# Side-chain replacements in a minibinder against Dipodomys lipocalin-6

The target is epididymal-specific lipocalin-6 from Dipodomys.

Target sequence: MPGTLAGWLGRLDPNQLLGPWYVLAVASQEKNFVVEKNVRSIEGVMVTLTPENKLRVRSSLRRLDGCHQRTVELLKQESRWVFENPSLGVLDFRVLGTNFKDYAIIFMQLEQEDEAFSTVELYSRTAVASQEAMRLFTKWSKSLGFLSHEQVQLQEDLTCAHEIVQGVRSAL

Starting binder sequence: EEEEEEEEKDEYSNNAFVKANKFFKRLLRKGKNSKDLKKTRKAARKFFDVLIEKIFTDDPDDLEEIYKEFKRKVR

Modelled complex:
């Protein structure tokens, strides 16, 4: 069932995720998200495959003092991609759907000692989301129980995203 | 106002994924025994796989039954 969302529920060929992405929208249940969502900007992500067949997800996001980068390396466990770190917890990374061309809807759950936090992100190859991509992001975020105020379209400031997507480094 | 917030919270609390996730979080807080916690995480991961697939079938009655099965498996 190639080429349709109905045929790709939760399982994706990792080669289709490789390369640069913009994160254009986020739904999150983290406590600080509601306070911080309106000052968060579009993020950049680079997905690569390591020699050990892990998915390396490198992201660049804006903080108050500039651009910050984070990296996780996901190991495939059965039908899931998982990052484990004793001090951070266990991150489950999953593709909810994609049109196999210019967007993907990503679900992540971070399990910590006695808590779990879920996040949905809209990945886009371009800095402007299609109407189809935004509609599906909103629909699935609602289906997963994210309230309206737990969702946001990120501010259109591409400075930090371009450090990863275009390889432009901050002159600072 | 408060009535609109009450309605949104009622819809949120009736969502099967939200109920299952809250139940999972309670088990994490109670399951300090390493054997219980490992069993709970394994069952929850299987439950998330089933929930994710069912959300995209657009059948809300199935979601409630899946939640009930999850509770039985991770007691």
């Amino acid at each position: 069932m190639p080429g349709t969302l109905a045929g790709w529920l939760g399982r994706l060929d990792p080669n289709q995720l490789l390369g640069p992405w913009y994160v254009l929208a986020v739904a999150s249940q983290e406590k600080n998200f509601v306070v911080e969502k309106n000052v968060r900007s579009i993020e950049g992500v680079m997905v690569t495959l390591t020699p050990e067949n892990k998915l390396r997800v490198r992201s660049s996001l804006r903080r108050l003092d500039g651009c910050h980068q984070r990296t996780v390396e996901l190991l495939k466990q059965e039908s899931r991609w998982v990052f484990e770190n004793p001090s951070l917890g266990v991150l489950d990374f999953r593709v909810l759907g994609t049109n196999f061309k210019d967007y993907a809807i990503i679900f992540m759950q971070l399990e910590q000692e006695d808590e779990a936090f879920s996040t949905v992100e809209l990945y886009s190859r371009t800095a402007v989301a299609s109407q189809e991509a935004m509609r599906l992001f909103t629909k699935w975020s609602k289906s997963l129980g994210f309230l309206s105020h737990e969702q946001v379209q990120l501010q259109e400031d591409l400075t930090c995203a371009h450090e990863i997507v275009q390889g432009v480094r901050s002159a600072l | 106002e408060e009535e609109e917030e009450e309605e949104e919270k009622d819809e949120y609390s009736n969502n099967a994924f939200v109920k299952a996730n809250k139940f999972f979080k309670r088990l994490l807080r109670k399951g300090k025994n390493s054997k219980d916690l490992k069993k709970t995480r394994k069952a929850a991961r299987k439950f998330f796989d089933v929930l994710i697939e069912k959300i995209f079938t657009d059948d809300p009655d199935d979601l409630e039954e899946i939640y009930k099965e999850f509770k039985r498996k991770v007691r």

All structures and outcomes here are computed predictions, and none rests on a measured affinity.

## 1. Binder position 56

When phenylalanine 56 to valine is modeled, the complex is stabilized, and this variant becomes the running best. Both side chains, in the binder's third helix, rest against target Leu96 and Trp140. The unchanged contacts do not explain the gain, though an aliphatic group may fit more easily than a ring.

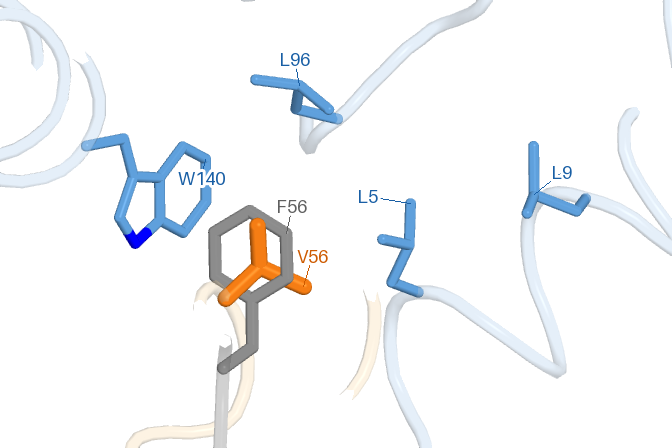
Phenylalanine 56 to valine near target Leu96 and Trp140, with the old side chain gray, the new one orange and target residues blue. Throughout, dashed lines are the polar contacts of just the one model drawn; the text goes by what most predictions agree on, which may be fewer bonds.

## 2. Binder position 56

The predicted outcome for valine 56 to arginine, compared with the running best, is a loss. Arginine reaches target Leu5, Trp8 and Trp140 and hydrogen-bonds to the Leu96 backbone, but a charge is probably costly in such nonpolar surroundings. Valine stays.

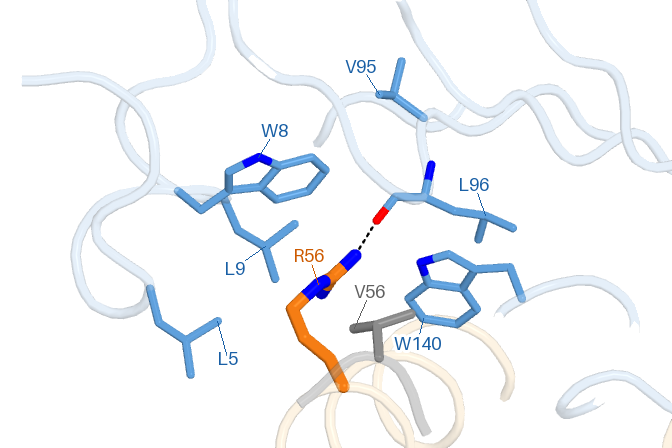
Valine 56 to arginine near target Leu5, Trp8, Leu96 and Trp140.

## 3. Binder position 49

For aspartate 49 to tyrosine, the computed call is worse, and aspartate is retained. From the third helix, it forms salt bridges with target Arg80 and Arg94. Tyrosine merely lies against target Arg80 and Asp92, which apparently cannot make up for the lost charge pairing.

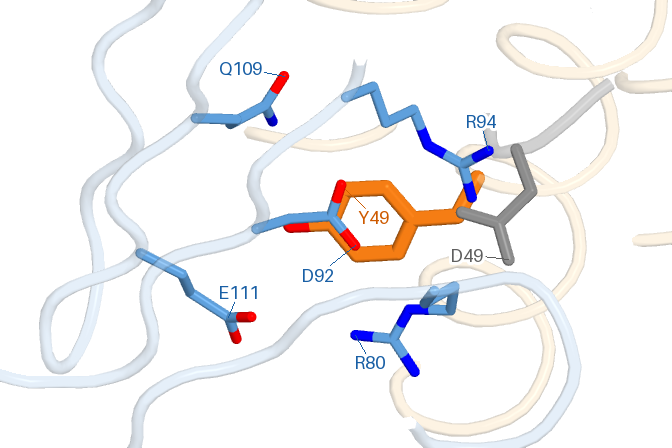
Aspartate 49 to tyrosine near target Arg80, Asp92 and Arg94, with the old binder superposed on the new pose.

## 4. Binder positions 12, 53 and 58

Predicted binding after tyrosine 12 to lysine, glutamate 53 to leucine and aspartate 58 to proline is far weaker, and all are discarded. Beforehand, binder Tyr12 covers target Gly145 and Leu147, Glu53 grazes target Leu5, and Asp58 pairs with target Lys139. The variant cannot be placed reliably on the target, and no single replacement can be blamed.

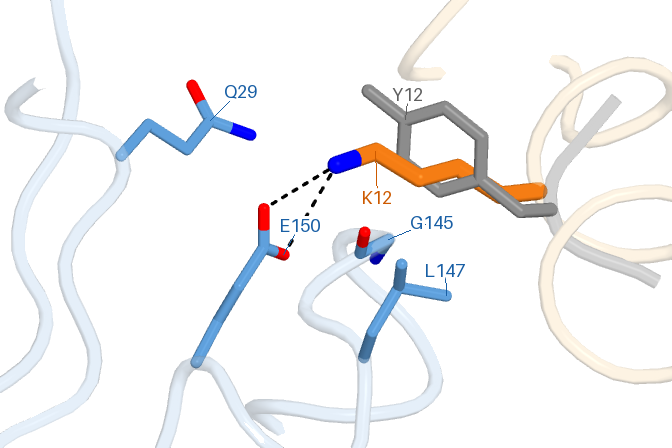
Tyrosine 12 to lysine, shown with target Gly145 and Leu147.

## 5. Binder position 57

When threonine 57 to glutamine is modeled, the complex is essentially unaffected, so the running best stands. Threonine only brushes target Leu5 and glutamine finds no lasting partner, suggesting a peripheral position.

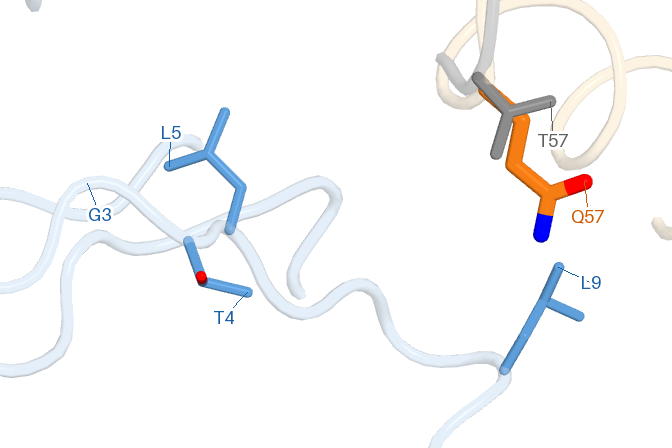
Threonine 57 to glutamine near target Leu5 and Leu9.

## 6. Binder position 29

Against the running best, the predicted outcome for arginine 29 to glutamate is a wash, and arginine stays. This second-helix residue leans on Asp114 in a target loop. Glutamate gives up that contact, which seems to contribute little.

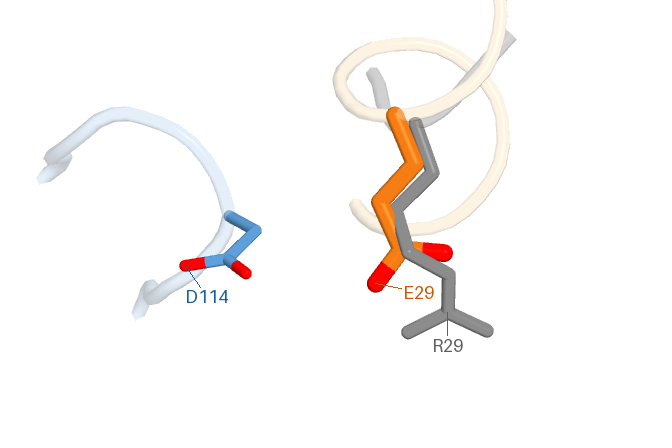
Arginine 29 to glutamate near target Asp114.

## 7. Binder positions 11, 25 and 45

For glutamate 11 to arginine, lysine 25 to glutamine and arginine 45 to serine, the computed call is better, and all enter the running best. Position 11 loses its salt bridge to target Lys142, and position 25 loosens its hold on target Ala116. Binder Ser45 hydrogen-bonds to target Arg80, where arginine had brought like charges together, and binder Asn21 gains a hydrogen bond to target Ser118. Relief of repulsion is a plausible cause, but no replacement is isolated.

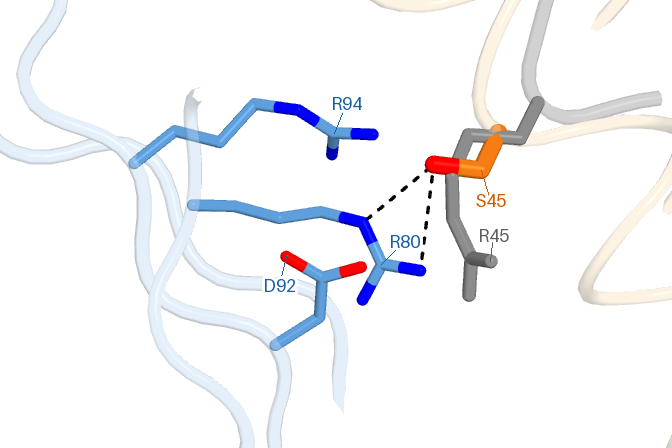
Arginine 45 to serine near target Arg80, Asp92 and Arg94.

## 8. Binder position 56

Predicted binding after valine 56 to leucine is stronger, and leucine is carried forward. It keeps the contacts with target Leu96 and Trp140 and adds Leu5 and Leu144. The patch seems to favor an aliphatic side chain with more reach than valine, without phenylalanine's rigid ring or arginine's charge.

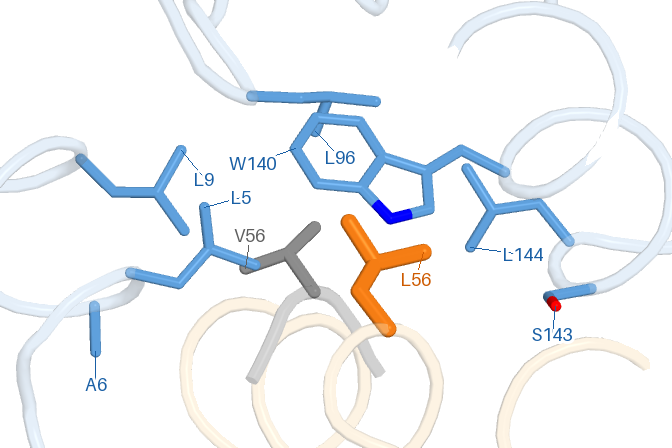
Valine 56 to leucine near target Leu5, Leu96, Trp140 and Leu144.

## 9. Binder position 45

When serine 45 to phenylalanine is modeled, the complex is destabilized, so serine remains. In the running best, it only lightly touches target Arg80 and Arg94. The ring presses against target Arg80 and Asp92, a charged surface that probably prefers a small polar neighbor.

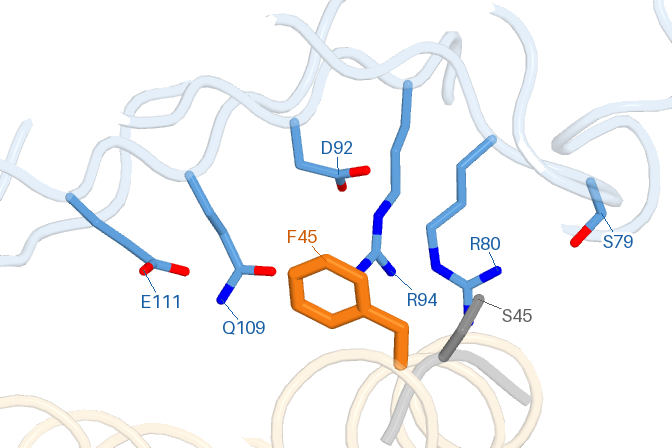
Serine 45 to phenylalanine near target Arg80, Asp92 and Arg94.

## 10. Binder position 49

The predicted outcome for aspartate 49 to glutamate, relative to the running best, is a large loss, and aspartate is kept. It hydrogen-bonds to target Ser79 and forms a salt bridge with Arg94, whereas glutamate loses both and lies against target Leu9. Since the charge is unchanged, side-chain length appears to matter.

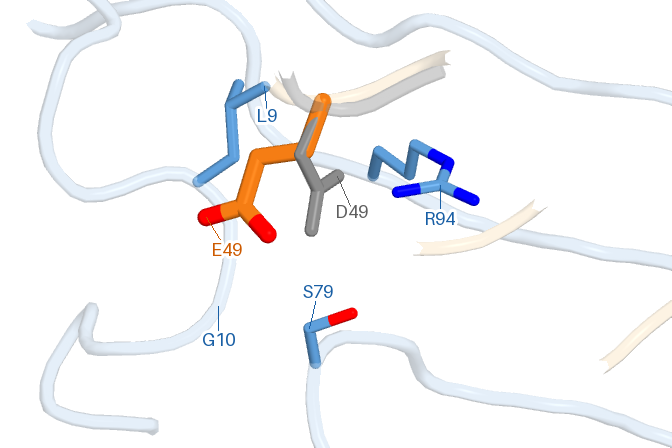
Aspartate 49 to glutamate near target Leu9, Ser79 and Arg94.

## 11. Binder position 24

For phenylalanine 24 to lysine, the computed call is far worse, and the replacement is dropped. Phenylalanine only skims target Gln109. Lysine gains a salt bridge to target Glu111, but binder Leu56 loses target Leu144 and the first helix loses contacts with target Lys142 and Leu147. The ring may support the binder's own helix packing.

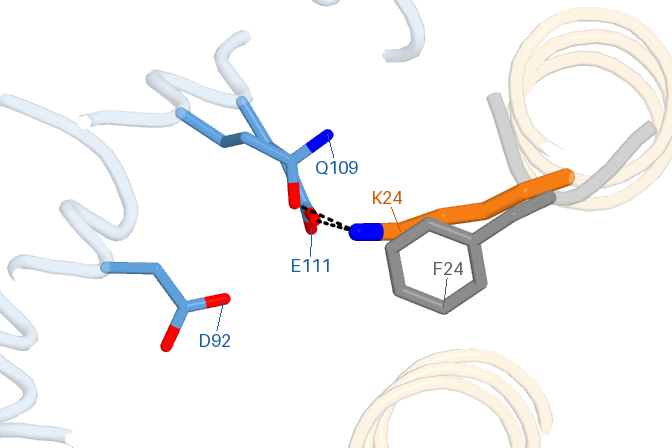
Phenylalanine 24 to lysine near target Gln109 and Glu111.

## 12. Binder position 28

Predicted binding after leucine 28 to valine is stronger, making this variant the running best. Leucine rests on target Glu111, while valine also meets Ala116, and binder Gln25 gains a hydrogen bond to target Ser118. The shorter side chain may let the second helix settle against these target strands.

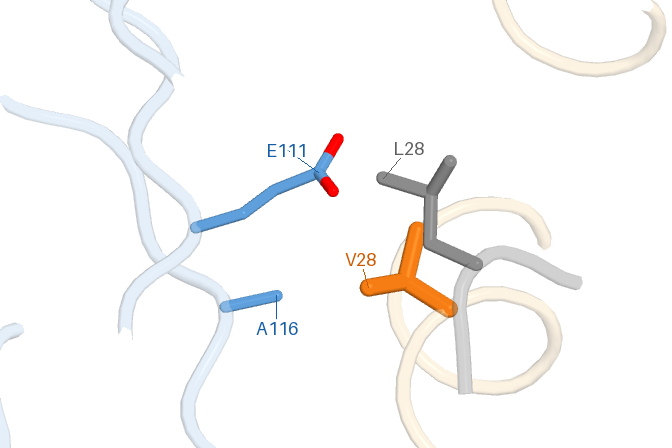
Leucine 28 to valine near target Glu111 and Ala116.

## 13. Binder position 18

When valine 18 to arginine is modeled, the complex is destabilized, and valine stays. Valine, in the second helix, grazes target Ser143, Leu144 and Gly145. Arginine hydrogen-bonds to the Gly145 backbone and pairs with target Glu150, but binder Arg41 loses target Glu84 and binder Ile52 loses target Leu144. These shifts may outweigh the new bonds.

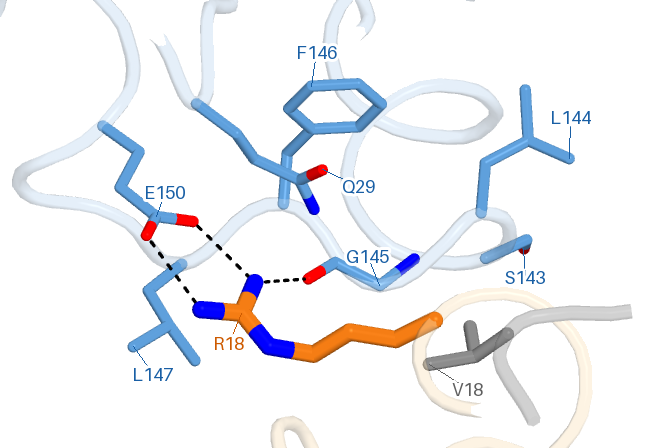
Valine 18 to arginine near target Leu144, Gly145 and Glu150.

## 14. Binder position 55

With the running best as reference, isoleucine 55 to valine is a predicted wash and is not adopted. Both side chains touch target Ser143, so the extra carbon appears dispensable.

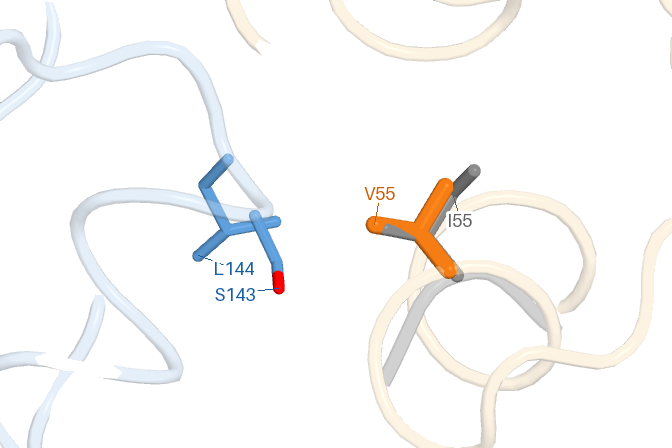
Isoleucine 55 to valine near target Ser143 and Leu144.

## 15. Binder positions 20, 28 and 43

For alanine 20 to isoleucine, valine 28 to isoleucine and alanine 43 to leucine, the computed call is far worse, and none is kept. Positions 20 and 43 make no persistent target contact before or after. Binder Ile28 keeps target Glu111 but loses Ala116, while binder Ile52 and Leu56 both lose target Leu144. Added bulk may distort the binder, though the individual effects cannot be separated.

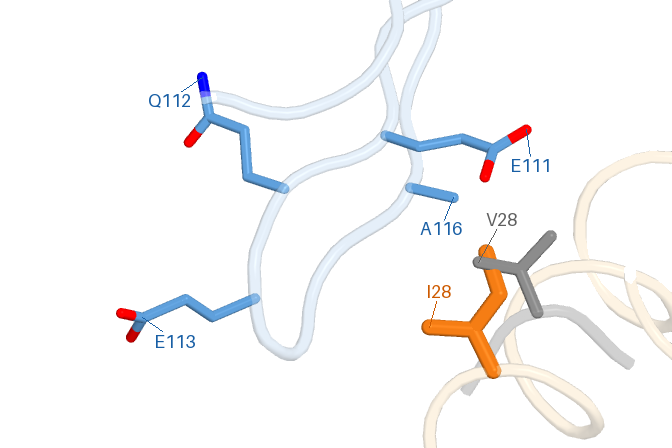
Valine 28 to isoleucine near target Glu111 and Ala116.

## 16. Binder positions 1, 14 and 49

Predicted binding after glutamate 1 to serine, asparagine 14 to alanine and aspartate 49 to glutamate is far weaker, leaving the running best unchanged. Position 1 has no stable target contact either way, and binder Ala14 newly brushes target Lys142 through Gly145. Binder Glu49 holds target Ser79 but loses Arg94. That replacement alone causes a large loss in variant 10, so it is the likeliest cause.

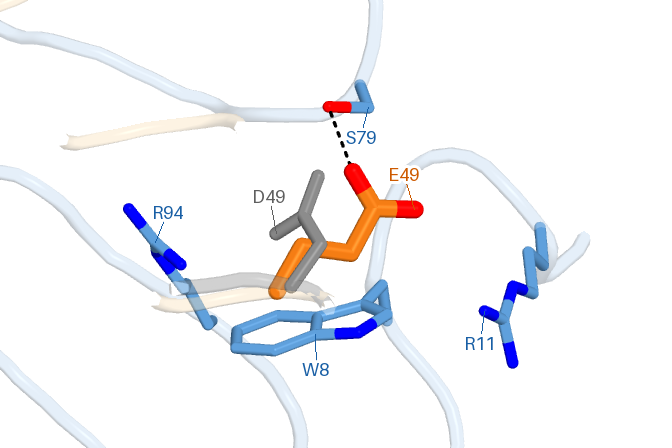
Aspartate 49 to glutamate near target Ser79 and Arg94.

## 17. Binder positions 14, 20 and 49

When asparagine 14 to alanine, alanine 20 to isoleucine and aspartate 49 to glutamate are modeled, the complex is greatly destabilized, and all are discarded. No dependable binding arrangement emerges. Of the original residues, only binder Asp49 steadily engages the target, at Ser79 and Arg94. Its replacement is again suspect, though the others may contribute.

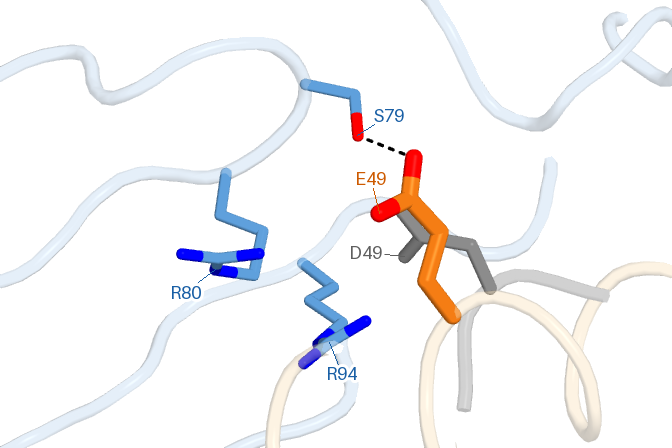
Aspartate 49 to glutamate, shown with target Ser79, Arg80 and Arg94.

## The final design and what the target favors

The overall best is variant 12, which has a confidently modeled interface and is predicted to bind far better than the start. It carries Arg11, Gln25, Val28, Ser45 and Leu56.

Final binder sequence: EEEEEEEEKDRYSNNAFVKANKFFQRLVRKGKNSKDLKKTRKAASKFFDVLIEKILTDDPDDLEEIYKEFKRKVR

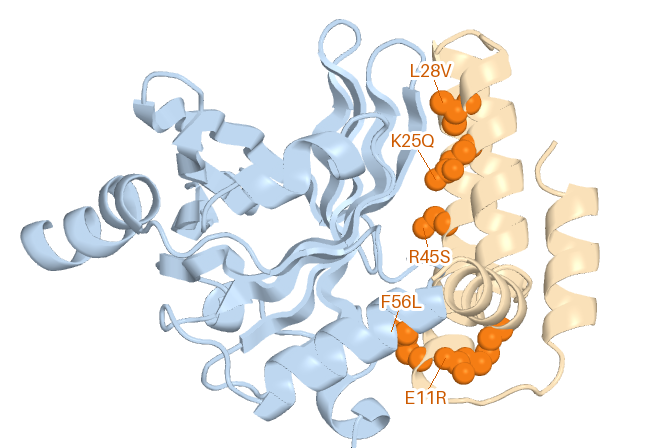
The final complex, with the target pale blue, the binder pale orange and side chains that differ from the start as orange spheres.

The predictions favor a nonpolar center, with binder Phe17, Ile52 and Leu56 covering target Leu9, Leu96, Phe107, Trp140 and Leu144. Leucine is the best side chain tried at position 56. Beside this patch, they favor a short acid, aspartate, at position 49 for target Ser79 and Arg94, and probably a small polar residue at 45 for target Arg80.

Along the target's strands, compact valine suits position 28, binder Asn21 and Gln25 hydrogen-bond to target Ser118, and binder Arg41 pairs with target Glu84 and Glu111. Binder Glu8, Tyr12 and Asn15 hold the target segment from Lys142 to Ser148. Positions 29, 55 and 57 tolerate the replacements tried.

The predictions disfavor glutamate or tyrosine at 49, phenylalanine at 45, arginine at 18 or 56, and lysine in place of Phe24. At positions 18 and 24, a new salt bridge accompanies weaker predicted binding, so an added charge pair is best judged alongside the packing it disturbs.